A binder for this site on endoribonuclease YbeY, from Gemmatimonadota, faces a mixed chemical problem. Hydrophobic side chains from a helix and a sheet lie close to acidic ones, so it must cover a greasy surface without leaving the neighbouring charges short of partners.

Target sequence: MQIKEPVCRVRKTAGILTSRNRLMLDEKPCEVVVTVNEEDVDGIPIGLIERGVRAALRCESVKKAEVSVTLLDDLRILEMNALYLDRERATDVIAFSLGGDAGVIGDVYIGYERARRQASELGESWEVELVRLAIHGVLHVLGYDHPDGPERTESKMFSLQERLVAQLMADESRM

Starting binder: MEYEIIRAYSRIDGDFVIRIDDDGVEVRDADSDEPLKSIVIPVSDQLIIVFVDPNGEIGRLRLRRIR

Computed backbone of the complex, before any changes:
Amino acid sequence: MQIKEPVCRVRKTAGILTSRNRLMLDEKPCEVVVTVNEEDVDGIPIGLIERGVRAALRCESVKKAEVSVTLLDDLRILEMNALYLDRERATDVIAFSLGGDAGVIGDVYIGYERARRQASELGESWEVELVRLAIHGVLHVLGYDHPDGPERTESKMFSLQERLVAQLMADESRM
Amino acid sequence: MEYEIIRAYSRIDGDFVIRIDDDGVEVRDADSDEPLKSIVIPVSDQLIIVFVDPNGEIGRLRLRRIR
Repeated sequence: MQIKEPVCRVRKTAGILTSRNRLMLDEKPCEVVVTVNEEDVDGIPIGLIERGVRAALRCESVKKAEVSVTLLDDLRILEMNALYLDRERATDVIAFSLGGDAGVIGDVYIGYERARRQASELGESWEVELVRLAIHGVLHVLGYDHPDGPERTESKMFSLQERLVAQLMADESRM
Repeated sequence: MEYEIIRAYSRIDGDFVIRIDDDGVEVRDADSDEPLKSIVIPVSDQLIIVFVDPNGEIGRLRLRRIR
């Protein structure tokens, strides 16, 4: 089957569209999916990332959500940055809040190669850095923000992010 | 190749047309026929298509290959 013609015409319906399936409103209360765009990338802690995202949602008392975290190589995260920011500079995480009034629906994109380099430069675990970025992105989806520049680490968002990371890692070490 | 839409969310006002062929993916505003900036991210058997209107509003499709 080839696709030489328009595949579909998409009509906006409150910012939500489905084709063959009903809305996923009555499945799991919080749906979290973590994927990597390249196969066989060793060391990416998919399960830990998912648990970190769920911890952030739980901390903010979110009862229903759909969150997708996609880990991207350098090329793809750069393309995403260019699309969204209309400029070409790498960033480690991009978060979109897609739900508006329909609920907590968000996409988080993480540059896993850039995160590895950053973790190495700071002497930190790549695993922990990926989780930190995922939590950071989810907090943006939930409406948190921070100033640009050095005052970022003084924000309420940063304090919450670091507390969630610390708690998650403490919980995981007892397993 | 045939695709099914798994999920679609859009904050963009109005309708849009998505064309997927062997050469790539194109997204257009259905009324003005203006192309929208877009990116395709293949992930396993899925395609993530992210597109942006001139106001910076985001749309995202997630498609799965069925053949």

Every structure and outcome here reflects a computed picture of the interface, and none is a laboratory measurement. Edits are always to the binder, and the starting sequence is the first working design.

## Mutant 1

Valine in place of each of Ser38, Ile39 and Ile58 is predicted to improve binding. On the fourth strand, Val38 only grazes the target's Leu83, while Val39 keeps isoleucine's packing against the target's Glu79, Met80 and Leu83. Val58 holds the target's Phe96 but gives up Tyr84. The binder shifts, and the contacts do not explain the gain. This becomes the working design.

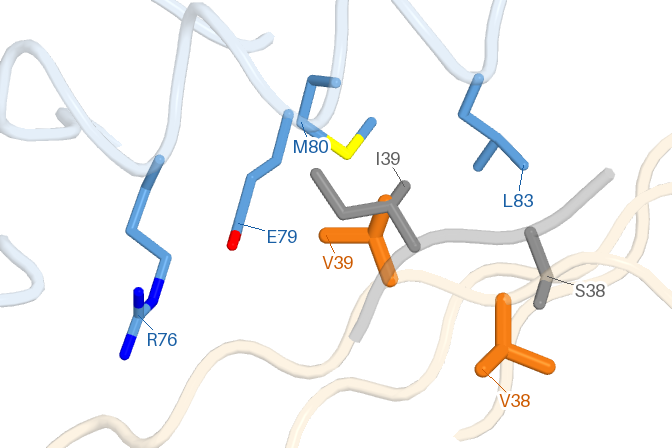
Valines at 38 and 39 near target Arg76, Glu79, Met80 and Leu83, with old side chains gray, new ones orange and target residues blue. Dashes in these pictures mark polar contacts in a single prediction; the text follows the consensus of the predictions, so the two can differ.

## Mutant 2

Alanine in place of Arg11, asparagine in place of Asp21, threonine in place of Ser44 and glutamate in place of Arg62 are predicted to impair binding severely. Loop residue 11 stops packing on the target's Leu98, and residue 62 loses its hydrogen bond to the target's Ser68. Exchanging two arginines for neutral and acidic residues plausibly suits this acidic surface poorly.

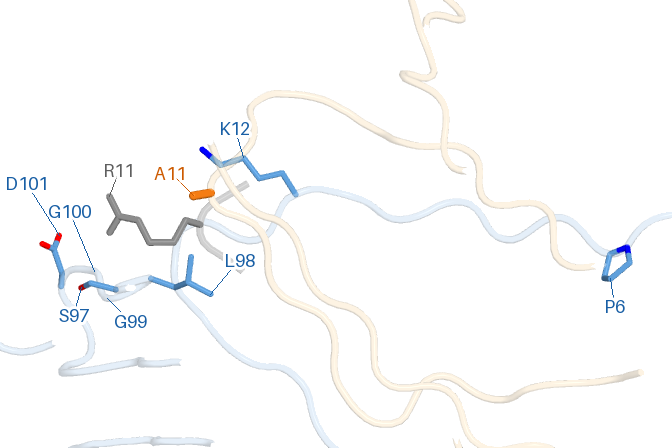
Alanine in place of Arg11, with target Lys12, Ser97 and Leu98.

## Mutant 3

This mutant has leucine in place of Val17, phenylalanine in place of Val58, histidine in place of Arg60 and serine in place of Leu61, and is predicted to be deleterious. Phe58 reaches more of the target, adding Leu83 and Tyr84. However, His60 replaces a salt bridge to the target's Asp107 with packing and a hydrogen bond to Tyr109, which may be a poor trade.

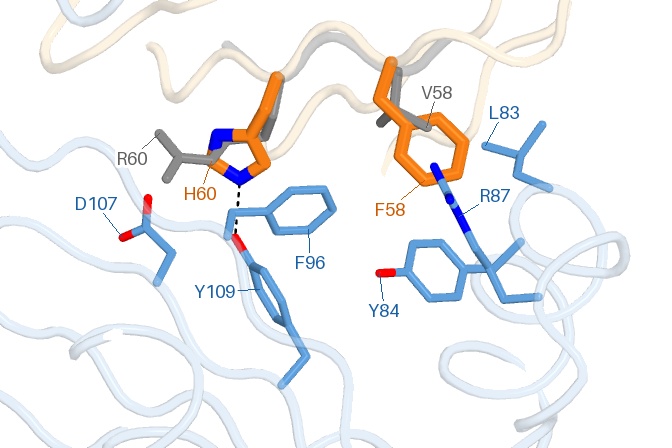
Histidine at 60 and phenylalanine at 58 near target Tyr84, Phe96, Asp107 and Tyr109, with the old binder laid onto the new pose.

## Mutant 4

Arginine in place of Glu2, threonine in place of Arg19 and valine in place of Ile20 leave predicted binding about the same. None of these strand positions holds a steady target contact before or after, which probably explains the tolerance.

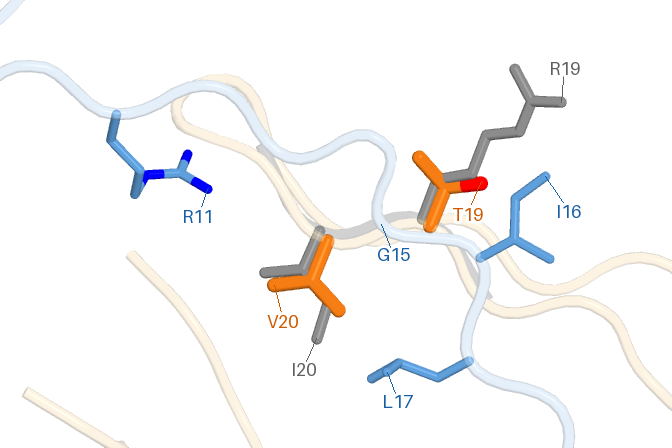
Threonine at 19 and valine at 20, with target Arg11, Ile16 and Leu17.

## Mutant 5

With phenylalanine in place of Tyr3, arginine in place of Ser44 and methionine in place of Leu63, the predicted effect is neutral. Where serine only brushed the target's Glu39, Arg44 forms a backbone hydrogen bond to it and salt bridges to Glu38 and Asp40. Losses elsewhere, including the bridge from binder Arg7 to target Glu31, may offset this. The working design stays.

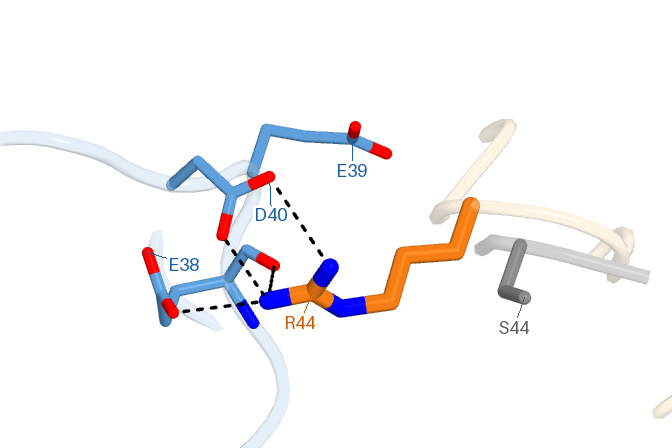
Arginine in place of Ser44, beside target Glu38, Glu39 and Asp40.

## Mutant 6

Aspartate in place of Glu2, lysine in place of Arg11, alanine in place of Phe16 and asparagine in place of Val40 are predicted to be neutral. Lys11 still packs on the target's Leu98 and adds a hydrogen bond to the backbone of Ser97, so another long, basic side chain seems to serve here. Ala16 pairs with the target's Val10 through the backbone.

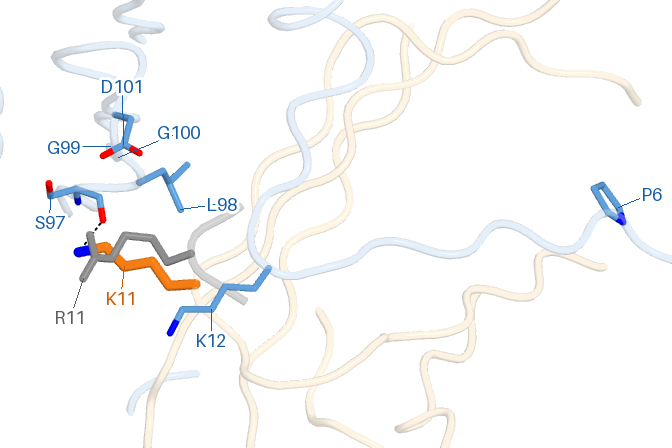
Lysine in place of Arg11, with target Ser97 and Leu98.

## Mutant 7

Aspartate in place of Ile5, glutamate in place of Arg11 and leucine in place of Phe16 are predicted to impair binding. Both new acids lose touch with the target, abandoning its Val10 and Leu98 respectively. Carboxylates are costly to bury against hydrocarbon, and Leu16's backbone hydrogen bond to the target's Val10 apparently cannot compensate.

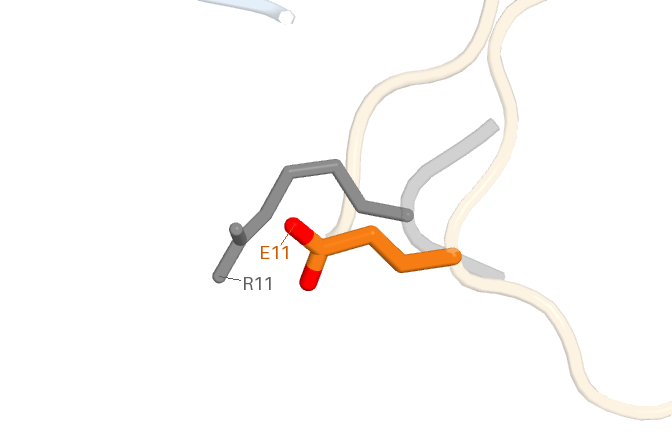
Glutamate in place of Arg11, with the old binder laid onto the new pose and no target residue close enough to draw.

## Mutant 8

Arginine in place of Asp15, leucine in place of Ile18, glutamate in place of Arg19 and isoleucine in place of Val50 make a mutant predicted to be deleterious. Ile50 keeps the target's Met80, Leu83 and Phe96 and adds Tyr109. Residue 18 leaves the target's Val10, and residues 18 and 19 form backbone bonds to its Ala14 and Thr13. This rearrangement may be unfavorable, but no single edit can be blamed.

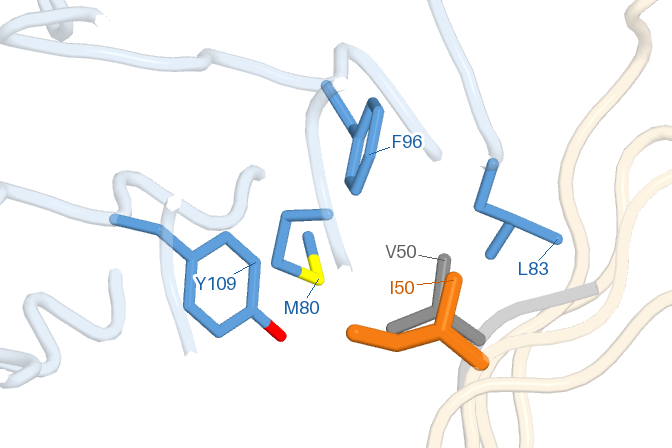
Isoleucine in place of Val50, among target Met80, Leu83, Phe96 and Tyr109.

## Mutant 9

Tryptophan in place of Tyr9, leucine in place of Val38 and glutamate in place of Pro42 make little predicted difference. Like tyrosine, Trp9 offers a ring and a hydrogen-bond donor, and it preserves the bond to the target's Glu66 and packing on Leu98 and Ile105. The other two positions remain peripheral.

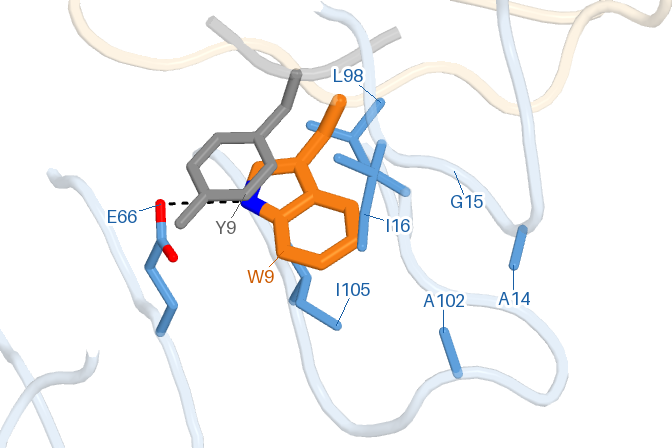
Tryptophan in place of Tyr9, near target Glu66, Leu98 and Ile105.

## Mutant 10

Isoleucine in place of Arg7, asparagine in place of Arg19 and leucine in place of Val39 are predicted to be deleterious. Ile7 cannot make arginine's salt bridges to the target's Glu31 and Glu66. Leu39 loses the target's Leu83, which both valine and isoleucine reached, so branching near the backbone may fit better.

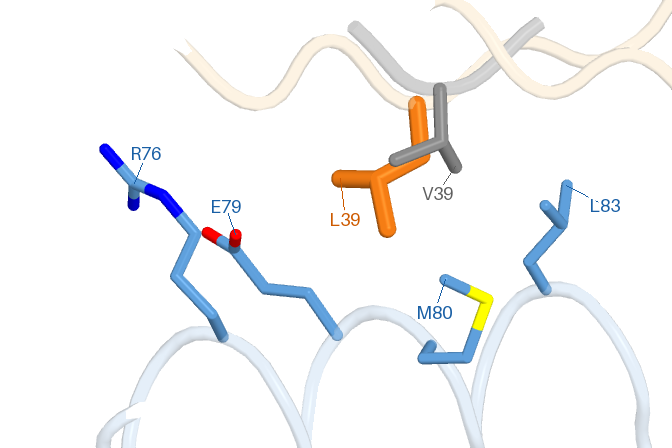
Leucine in place of Val39, with target Glu79, Met80 and Leu83.

## Mutant 11

Isoleucine in place of Arg19, glutamate in place of Arg60 and asparagine in place of Arg62 are predicted to be strongly deleterious. On the sixth strand, Glu60 puts a negative charge beside the target's Asp107, where arginine made a salt bridge, and Asn62 no longer reaches the target's Ser68. Repulsion probably contributes, despite a new hydrogen bond from Glu60 to the target's Tyr109.

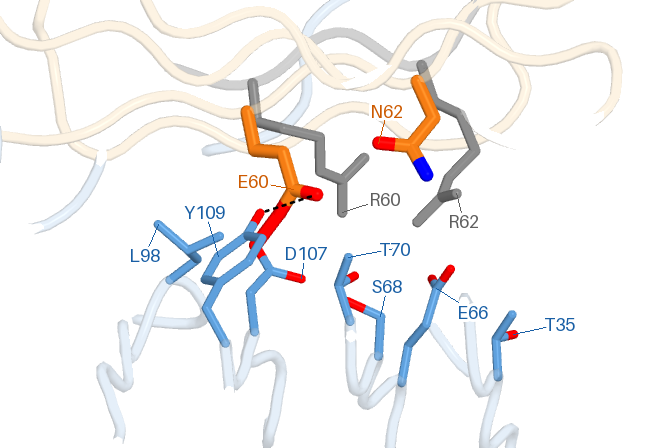
Glutamate at 60 and asparagine at 62, facing target Ser68, Asp107 and Tyr109.

## Mutant 12

Histidine in place of Arg7, tyrosine in place of Ile18, glutamine in place of Val40 and isoleucine in place of Arg60 are predicted to impair binding greatly. Tyr18 still packs on the target's Val10, but His7 reduces two salt bridges to a hydrogen bond with the target's Glu66. Ile60 lays hydrocarbon against the target's Asp107, and binder Arg62 takes over that bridge, seemingly without making up the loss.

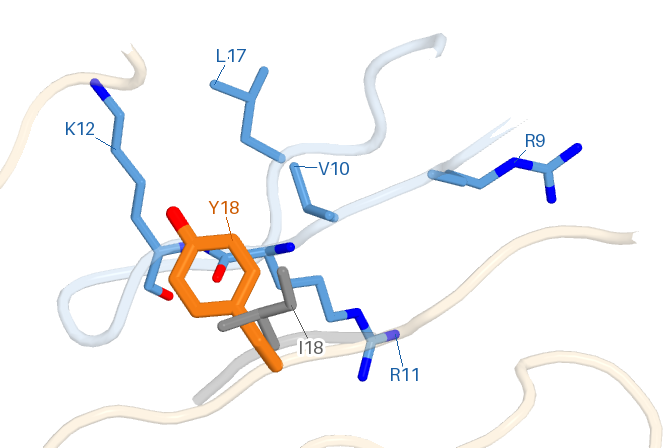
Tyrosine in place of Ile18, near target Arg9, Val10 and Arg11.

## Mutant 13

Lysine in place of Val17, valine in place of Ser44, glutamate in place of Leu61 and proline in place of Arg62 are predicted to be highly deleterious. No reliable binding arrangement emerges, so contacts offer no explanation. Proline lacks the backbone hydrogen that strand pairing needs and may, with a charge at 61, destabilize the sixth strand.

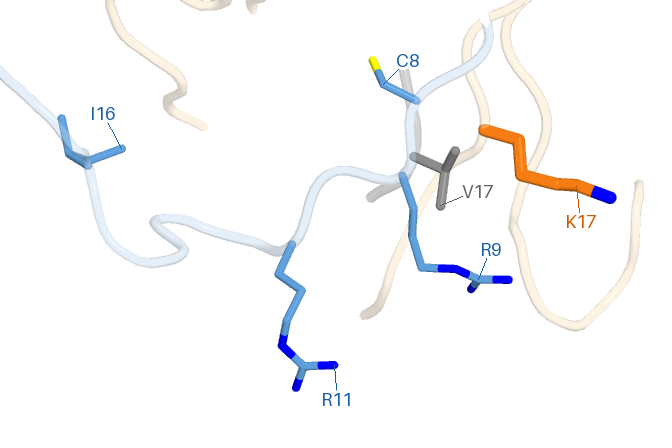
Lysine in place of Val17, with target Cys8, Arg9 and Ile16.

## Mutant 14

Asparagine in place of Glu2, leucine in place of Asp21, leucine in place of Ile41 and glutamine in place of Arg60 are predicted to impair binding. Leu41 retains the target's Leu72, Met80 and Tyr109 and adds Arg76. Gln60 hydrogen-bonds to the target's Asp107 but lacks arginine's charge and its packing on Leu98, a likely cost.

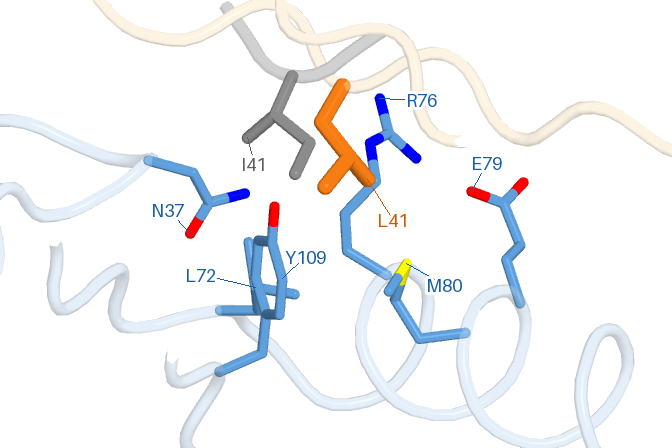
Leucine in place of Ile41, among target Leu72, Arg76, Met80 and Tyr109.

## Mutant 15

Threonine in place of Ile12, glycine in place of Asp13 and methionine in place of Ile41 are predicted to impair binding sharply. The contacts do not show why: the two loop residues had no steady partners, and Met41 meets the same target residues as isoleucine. Added flexibility from glycine or methionine is one possibility.

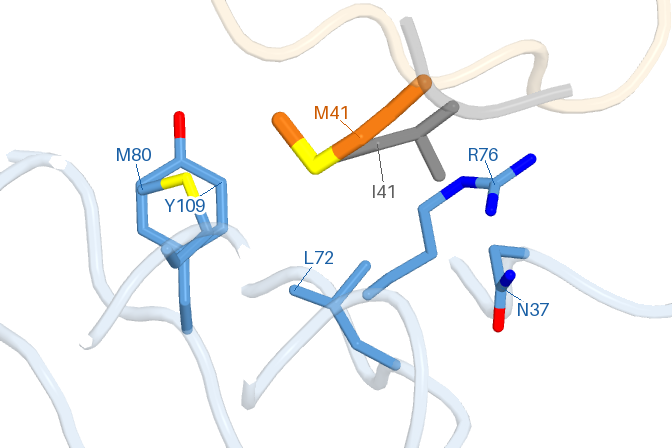
Methionine in place of Ile41, among target Leu72, Met80 and Tyr109.

## Mutant 16

Valine in place of both Ile18 and Ile20, with arginine in place of both Lys37 and Ser44, is predicted to be beneficial. Arg37 packs on the target's Leu83, which lysine only skimmed, and Arg44 again bridges to the target's Glu38 and Asp40. Val18 loosens its contact with the target's Val10, and Val20 has no steady partner. Arg44 and Val20 each appeared in neutral mutants, so the credit belongs to the combination. These edits are kept.

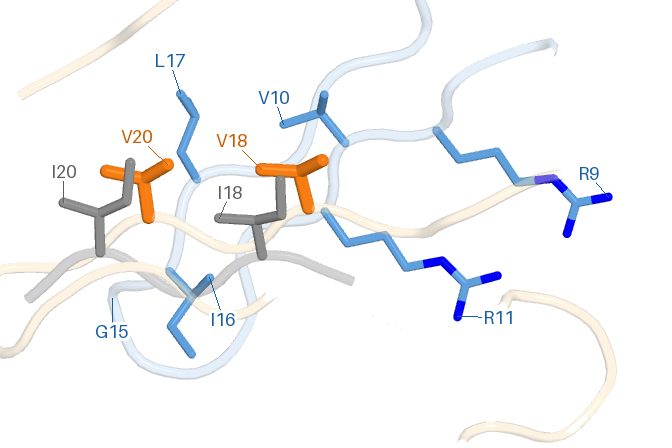
Valines at 18 and 20, with target Arg9, Val10 and Ile16.

## The resulting design

Mutant 16, which also carries the valines of mutant 1, is the best overall, with a confidently modelled interface and far better predicted binding than the start.

Final binder: MEYEIIRAYSRIDGDFVVRVDDDGVEVRDADSDEPLRVVVIPVRDQLIIVFVDPNGEVGRLRLRRIR

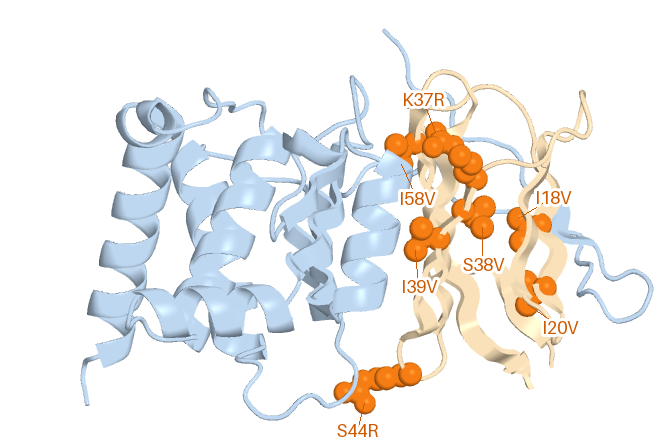
The final complex, with the target pale blue, the binder pale orange and side chains that differ from the start as orange spheres.

## What the target wants

The predictions favor compact, branched hydrophobic residues at the centre. Binder Val39, Val50, Val52 and Val58 cover the target's Met80, Leu83, Tyr84 and Phe96, while Ile41 meets its Leu72 and Tyr109. Position 9 suits an aromatic hydrogen-bond donor toward the target's Glu66, and position 11 a long, basic side chain over its Leu98.

Around this patch, the predictions favor arginines: at 7 for the target's Glu66, at 60 for its Asp107 and, less certainly, at 44 for its acidic loop and 37 against its Leu83. Arg62 also seems worth keeping, although its hydrogen bond is absent from the final model.

Avoid acids at binder positions 5, 11, 60 and 62, and proline in the sixth strand. Be wary of replacing Arg7, Arg60 or Ile41, since every mutant that did so is predicted to bind less well. All edits came in groups, so these preferences remain inferences.